# Side-chain changes in a minibinder designed against a blue copper protein

The target is a blue (type 1) copper domain-containing protein from Sphingomonadales: MADAQVVEVELSNFDFTPSTIRLDADKAYALHIVNTASGGHDFTAPEFFAASRVAPEDVASVRDGQVELGGGQTATIHLVPSAGTFSLICTHTGHALLGMKGTIVVS

The starting design is a helical minibinder of 89 residues: SMERRIVRQVADVLEEVAEVISPRVARDLFEGIRYLRNGEYDRAAEKFKAIARELRRQGGKYKNTANFLEMLYVQLKKGGALSLRNIFQ

Predicted structure:
Amino acid sequence: MADAQVVEVELSNFDFTPSTIRLDADKAYALHIVNTASGGHDFTAPEFFAASRVAPEDVASVRDGQVELGGGQTATIHLVPSAGTFSLICTHTGHALLGMKGTIVVS
Amino acid sequence: SMERRIVRQVADVLEEVAEVISPRVARDLFEGIRYLRNGEYDRAAEKFKAIARELRRQGGKYKNTANFLEMLYVQLKKGGALSLRNIFQ
């Protein structure tokens, strides 16, 4: 995990940036999630996290396939993903309808 | 109450919307939120419909927001604040 490539994802009203996250299968990543909005957002991708080996120290941060961040907060999740295409949404009321959806492509 | 809870949830989302639209349209949106909080659902609905129309005129980047506001209009006209639950499953 010390040599993990950093992948940054910004949470905003109402986007994931980038909206398509591209990773290599079986490679170690530090998924750095940043909420730049003043209100709360989450990074919800239960199938992606279930298909990933999440570092033990970060497992508590991924509750039910979800990383919840208050305004201005960040989280870093160290993981090794498996190949697949996975849905990403924010589950805060209305946010997905407002466009807060993405895709994680691991190949 | 259930009604007050859904109004609070919708109002909170709309305040987040106000952060990403132009200041003039945000002023109109805050008026709609005030109507909603005061239980003036027809006035809130008409305000949201008007804002949705304006956002569409400004361009496609607001398509999702305009659609959301139109859904609020439809539900508020149908059955007031309790009908807003239909939008959120």

The site combines target loop residues N13, F14, A37 to G39, T93, G94 and G99 with a helical segment bearing H95, L97 and L98. At the start, binder helix 1 meets target N13, F14, S38, T93, H95 and L98, helix 4 covers the two leucines, and helix 5 rests on target T93 and G94.

All structures here are computed, and every statement about binding rests on a prediction, not a measurement. Each mutant is compared with its parent, the best design at that point. Residues belong to the binder unless marked as the target's.

## 1. Q9L, V13I, V20Q and N64W

In the starting design, V13 rests on target T93 and N64 on target L98, while Q9 and V20 only graze target T93 and N13, respectively. With all four changed, the modelled interaction gets much weaker. No reliable binding arrangement emerges, so contacts cannot identify the change responsible.

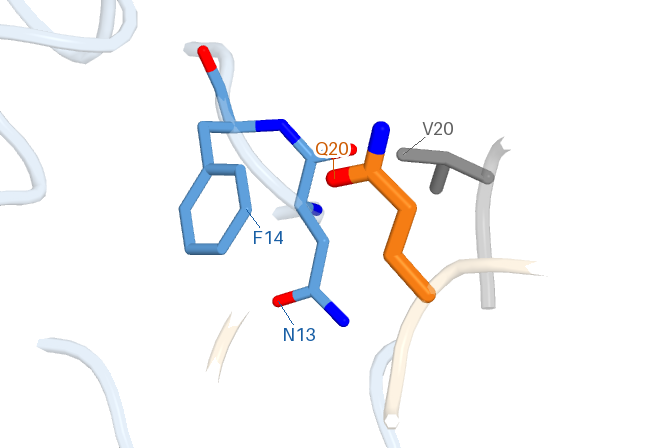
V20Q near target N13 and F14, with the old side chain in gray, the new one in orange and target residues in blue. Throughout, dashed lines are the polar contacts of just the one model drawn; the discussion ignores those that don't recur across predictions.

## 2. E16Y and V17T

E16 lies against target F14, hydrogen-bonds to target H95 and has a backbone hydrogen bond with target N13; V17 touches target F14 and L98. The double mutant is far less likely to bind, by the model, and cannot be placed with confidence. Crowding by tyrosine or a hydroxyl in a nonpolar contact could each be the cause.

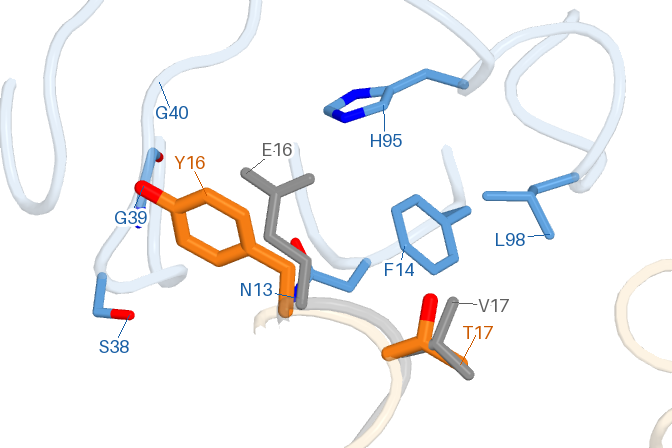
E16Y and V17T, overlaid on the parent's pose, with target N13, F14, H95 and L98.

## 3. E16Q, E19L, F68K and F88L

These changes replace the glutamates bonded to target H95 and S38, along with F68, which covers target L97 and L98, and F88, which covers target T93 and G94. They are predicted to impair binding severely. No dependable complex results; placing a charge against two leucines is one plausible cost among several.

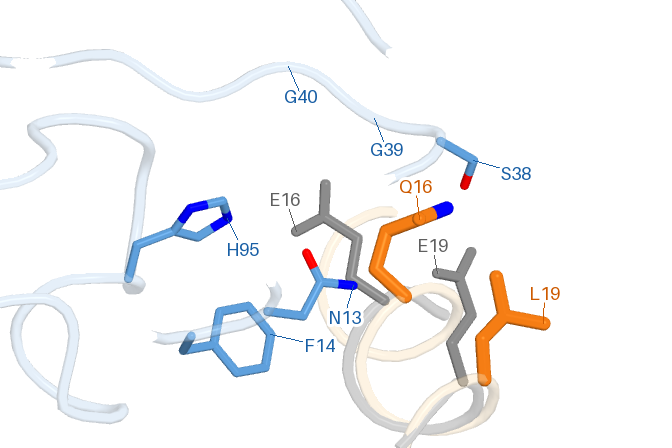
E16Q and E19L, overlaid on the parent's pose, with target N13, F14, S38 and H95.

## 4. E16S

Serine shortens the residue that contacts target N13, F14 and H95. The change is predicted to be neutral and is not kept. S16 retains the backbone bond to target N13 and the contact with target F14 but loses the bond to target H95, which therefore seems to contribute little.

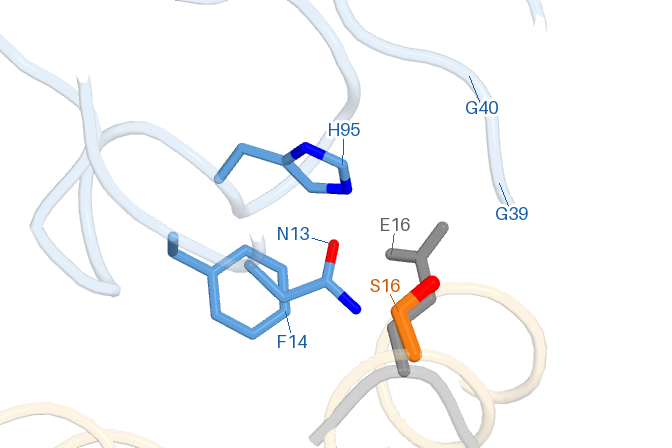
E16S beside target N13, F14 and H95.

## 5. K49L and T65I

K49, in helix 3, has no lasting contact with the target, and T65, in helix 4, just brushes target L98. The modelled interaction gets stronger, and this mutant becomes the parent.

Neither new residue gains a contact. Elsewhere, N64 acquires a hydrogen bond to the backbone of target L98, while V13 and V17 loosen from target T93 and L98, respectively. An indirect adjustment of the helices is possible, but the two changes cannot be separated.

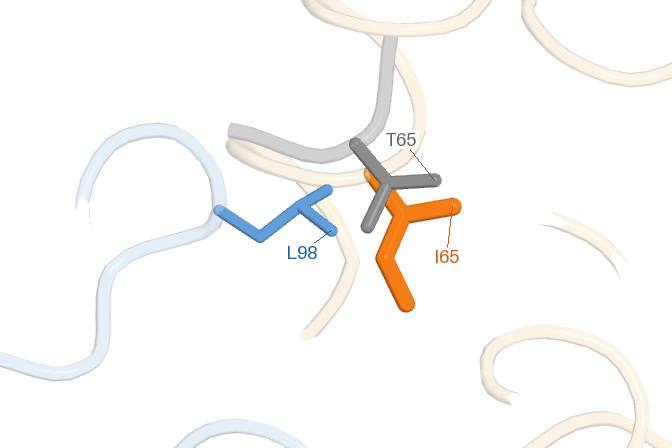
T65I beside target L98.

## 6. Q9R, E19S, N64D and F88L

In the new parent, Q9 skims target T93, E19 bonds to target N13 and S38, N64 bonds to target L98, and F88 covers target T93 and G94. The combination is predicted to be deleterious.

R9 gains a hydrogen bond to target T93, but S19 loses target S38, L88 loses target G94, and E16 loses its backbone bond. D64 touches target L98 and G99 without hydrogen-bonding. Together, the losses probably outweigh the gains.

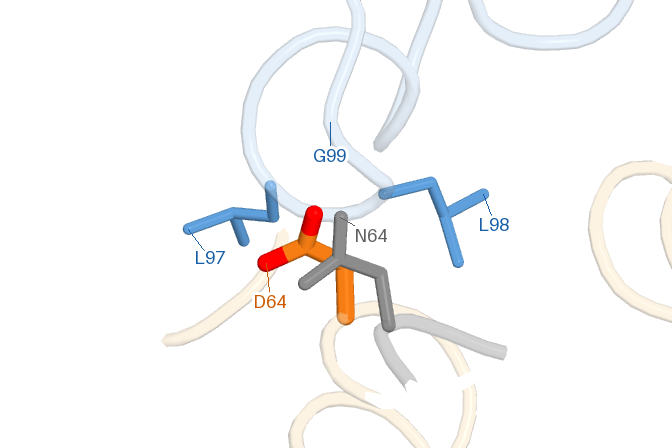
N64D with target L97, L98 and G99.

## 7. E19H and I87A

E19 hydrogen-bonds to target N13 and S38, whereas I87, in helix 5, hardly reaches target L97. By the model, this mutant is less likely to bind. H19 makes no steady contact, A87 stays marginal, and the backbone bonds involving E16 and N64 disappear. Losing the glutamate's polar contacts is the likelier cause, though it is not isolated.

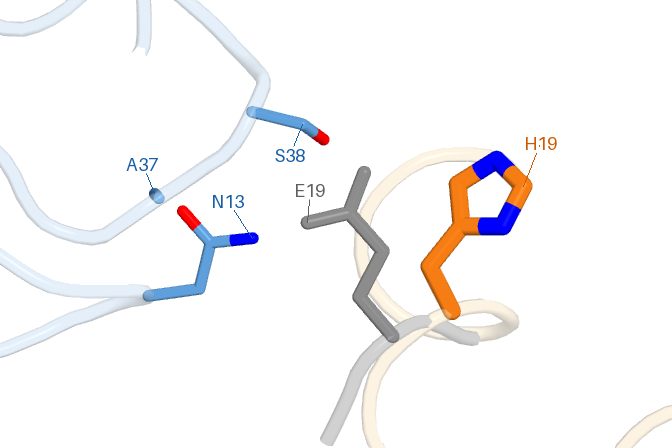
E19H with target N13, A37 and S38.

## 8. Q9S, E19Y, N64S and F68M

Q9 lightly touches target T93, E19 bonds to target N13 and S38, N64 bonds to target L98, and F68 spans target L97 and L98. Replacing them makes the modelled interaction much weaker. S9 and Y19 have no stable partners, S64 touches target L98 without bonding, and M68 meets target G94 and L98. Lost hydrogen bonds and the missing ring may both matter.

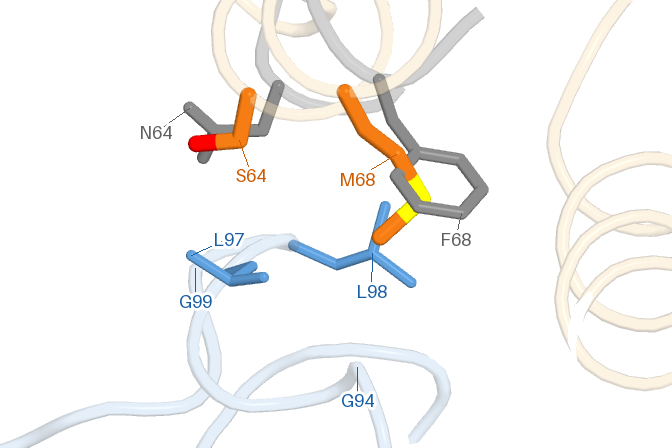
N64S and F68M with target G94, L97, L98 and G99.

## 9. E16A

Alanine removes the carboxylate from the residue contacting target N13, F14 and H95. Predicted binding is essentially unchanged, and the parent stays. Like serine, A16 preserves the backbone bond to target N13 and the packing against target F14, suggesting that a small residue supplies what this position needs.

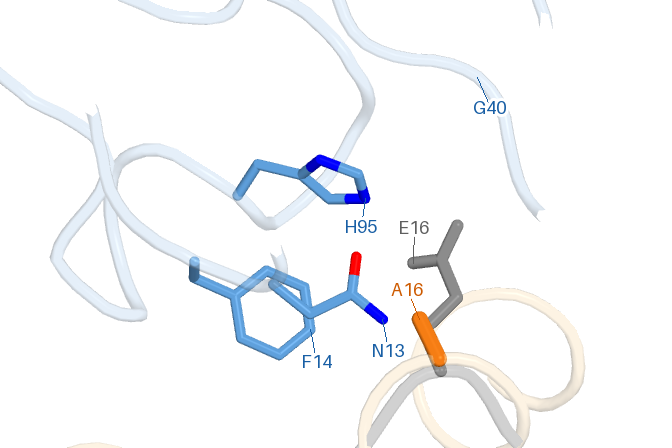
E16A beside target N13, F14 and H95.

## 10. V17I, L49K, Q58E and N64K

V17 touches target F14 and N64 bonds to target L98; L49 and Q58, in helix 3, have no steady target partners. The set is predicted to be strongly deleterious.

The binder shifts, with K64 forming a salt bridge to target D15 and a hydrogen bond to the backbone of target F14. Both E16 and E19 lose their bonds to target N13. Lysine may draw the binder into a poorer position, although the other changes could contribute.

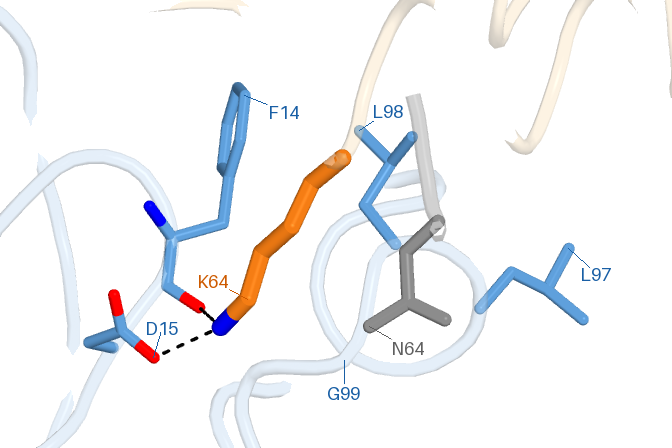
N64K with target F14, D15 and L98.

## 11. F68G

This change deletes the ring lying across target L97 and L98. The mutant is much less likely to bind, by the model. G68 scarcely reaches target L98 and N64 loses its hydrogen bond, while new contacts from I65 and F88 fail to compensate. Lost hydrophobic burial is the probable reason, perhaps compounded by glycine destabilizing helix 4.

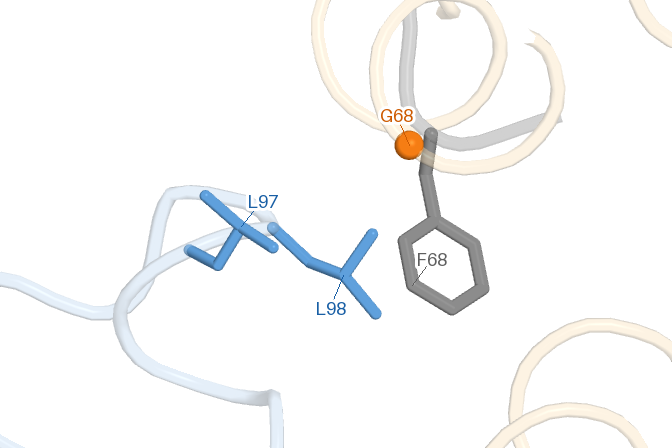
F68G opposite target L97 and L98.

## 12. E16D and N64D

Aspartate replaces both E16, which contacts target N13, F14 and H95, and N64, which bonds to the backbone of target L98. The pair is predicted to impair binding. D16 keeps its predecessor's contacts, whereas D64 keeps only the packing. This points tentatively to position 64, since a carboxylate, unlike an amide, cannot donate a hydrogen bond to a backbone carbonyl.

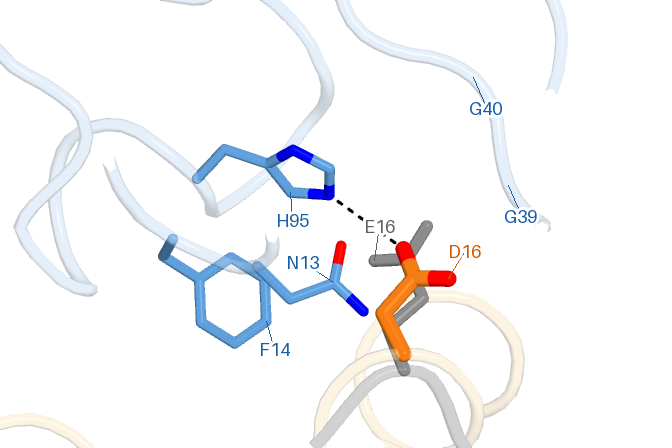
E16D beside target N13, F14 and H95.

## 13. I65V and F68H

I65 grazes target L98, and F68 sits on target L97 and L98. The modelled interaction weakens greatly. H68 still touches both leucines and V65 remains peripheral, while F88 trades target T93 for target L98. These contacts do not readily explain so large an effect; the more polar histidine ring may suit the leucines poorly.

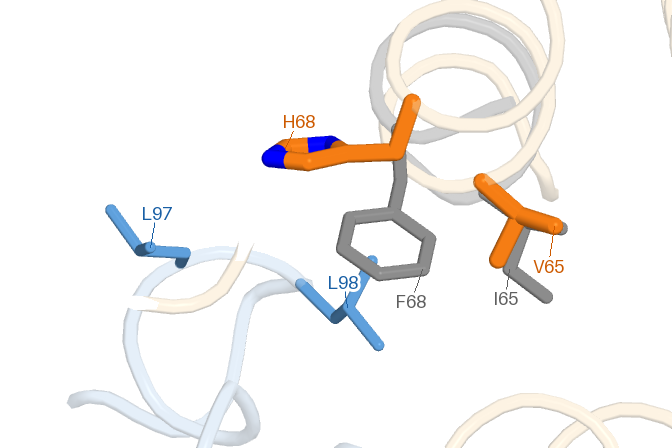
F68H and I65V opposite target L97 and L98.

## 14. V13T

V13 makes only glancing contact with target F14, T93 and L98, and threonine exchanges one of its methyl groups for a hydroxyl. The change is predicted to be beneficial and is carried forward.

T13 hydrogen-bonds to the backbone of target T93. Q9 also settles against that residue, and V17 and I65 against target L98. The hydroxyl appears to anchor helix 1 without adding bulk, allowing a closer fit nearby.

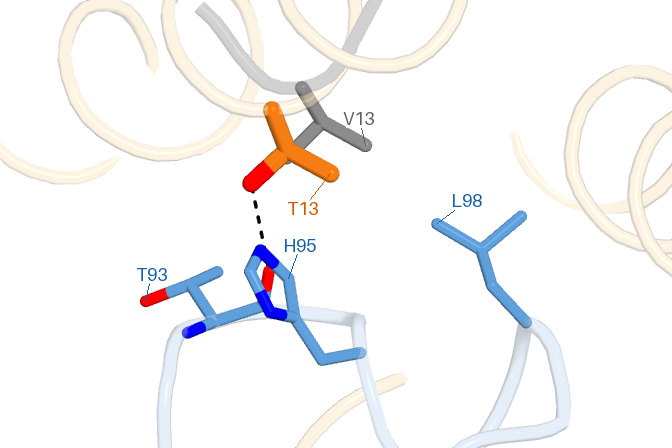
V13T with target T93, H95 and L98.

## 15. Q9D, E16A, V17I and N64Y

Q9 rests on target T93, E16 contacts target N13, F14 and H95, V17 touches target F14 and L98, and N64 bonds to target L98. Together the changes are predicted to improve binding, and all four pass into the parent.

D9 and I17 keep the earlier contacts, and A16 gives up target H95, which T13 now touches. Y64 lies over target L98 and G99 without the hydrogen bond, and F68 leaves target L97. Greater nonpolar coverage may explain the gain, but no single change can be credited.

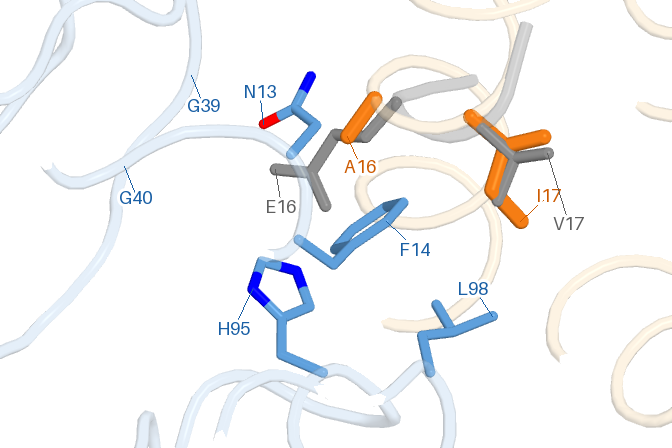
E16A and V17I with target N13, F14, H95 and L98.

## 16. F88Q

F88 now covers target T93, G94 and L97. With glutamine there, the modelled interaction is about as strong as before, and the parent keeps phenylalanine. Q88 forms a backbone-to-backbone hydrogen bond with target G94, while M71, I87 and Q89 reach target L97, T93 and T91, respectively. These contacts may offset the lost ring.

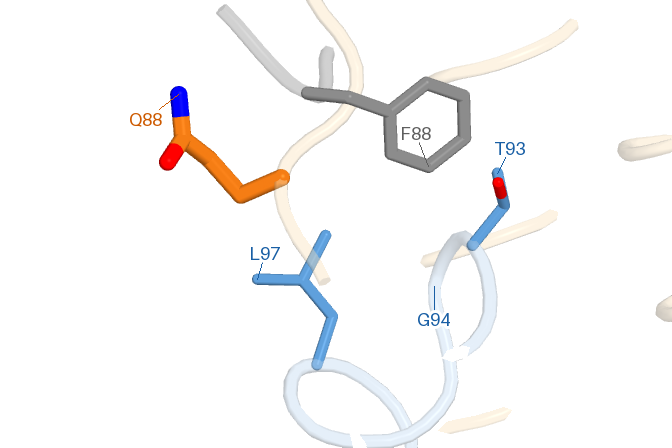
F88Q with target T93, G94 and L97.

## 17. F68K and F88A

This mutant removes the ring on target L98 and the ring on target T93, G94 and L97. It is predicted to impair binding heavily. The model finds no convincing placement, as with the earlier mutant containing F68K. Lysine probably suits the leucine surface badly, though F88A may add to the loss.

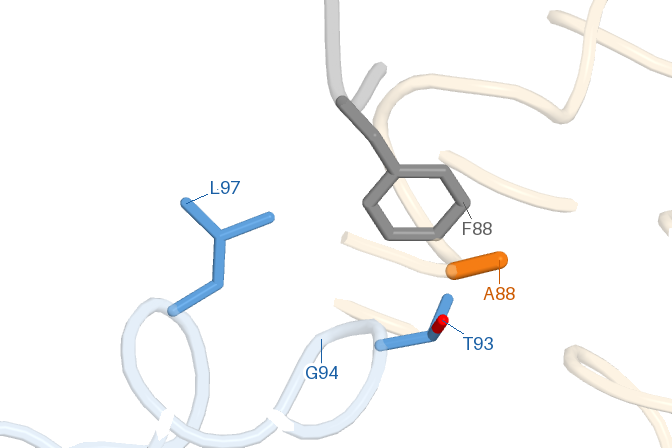
F88A, overlaid on the parent's pose, with target T93, G94 and L97.

## 18. D9Q, T13R, Y64N and F88S

D9, T13 and F88 all contact target T93, with T13 bonding to its backbone, while Y64 covers target L98 and G99. The model makes this mutant far less likely to bind, and its position on the target is uncertain. Because Q9 and N64 were accommodated earlier, suspicion falls on the bulky R13, possibly together with S88.

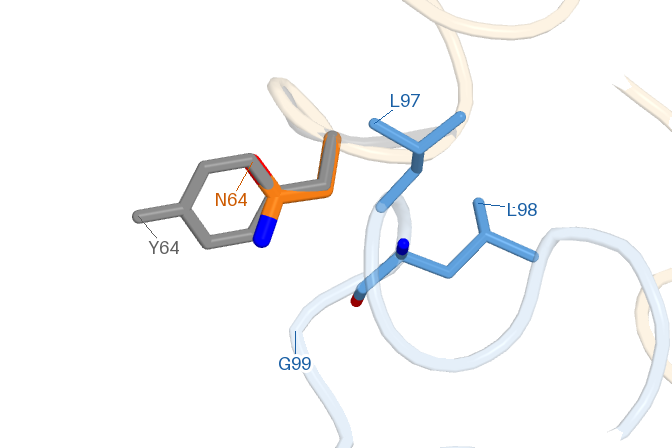
Y64N, overlaid on the parent's pose, with target L97, L98 and G99.

## The final design and the target's preferences

The best design overall is mutant 15: SMERRIVRDVADTLEAIAEVISPRVARDLFEGIRYLRNGEYDRAAEKFLAIARELRRQGGKYKYIANFLEMLYVQLKKGGALSLRNIFQ

It carries Q9D, V13T, E16A, V17I, K49L, N64Y and T65I. Its interface is predicted with confidence, and its modelled interaction is much stronger than that of the starting design.

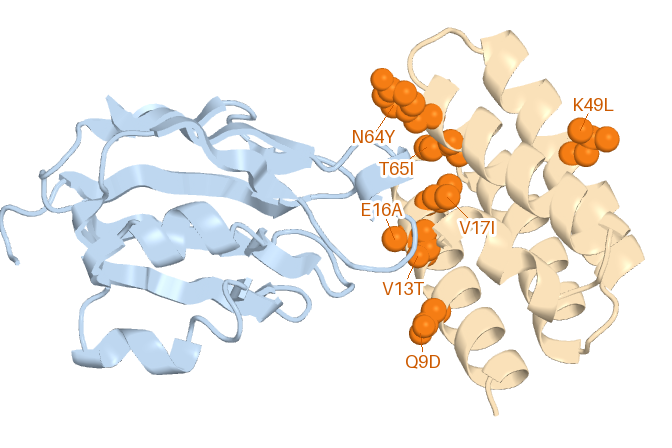
The final complex, with the target in pale blue, the binder in pale orange and side chains that differ from the start as orange spheres.

The predictions favor hydrophobic cover over target F14 and L98, flanked by hydrogen bonds to the target's loops. Single changes give the clearest support to phenylalanine at 68, against target L98, and threonine at 13, bonded to the backbone of target T93. I17, Y64 and I65 extend the cover, and E19 bonds to target N13 and S38, although evidence for these comes only from combined changes.

Position 16 can be as small as alanine or serine, both of which keep the backbone bond to target N13, and position 88 accepts phenylalanine or glutamine. The predictions disfavor stripping the side chain from 68 and, less certainly, a polar or charged residue there, a larger residue at 13, a charge at 64, or loss of the glutamate at 19.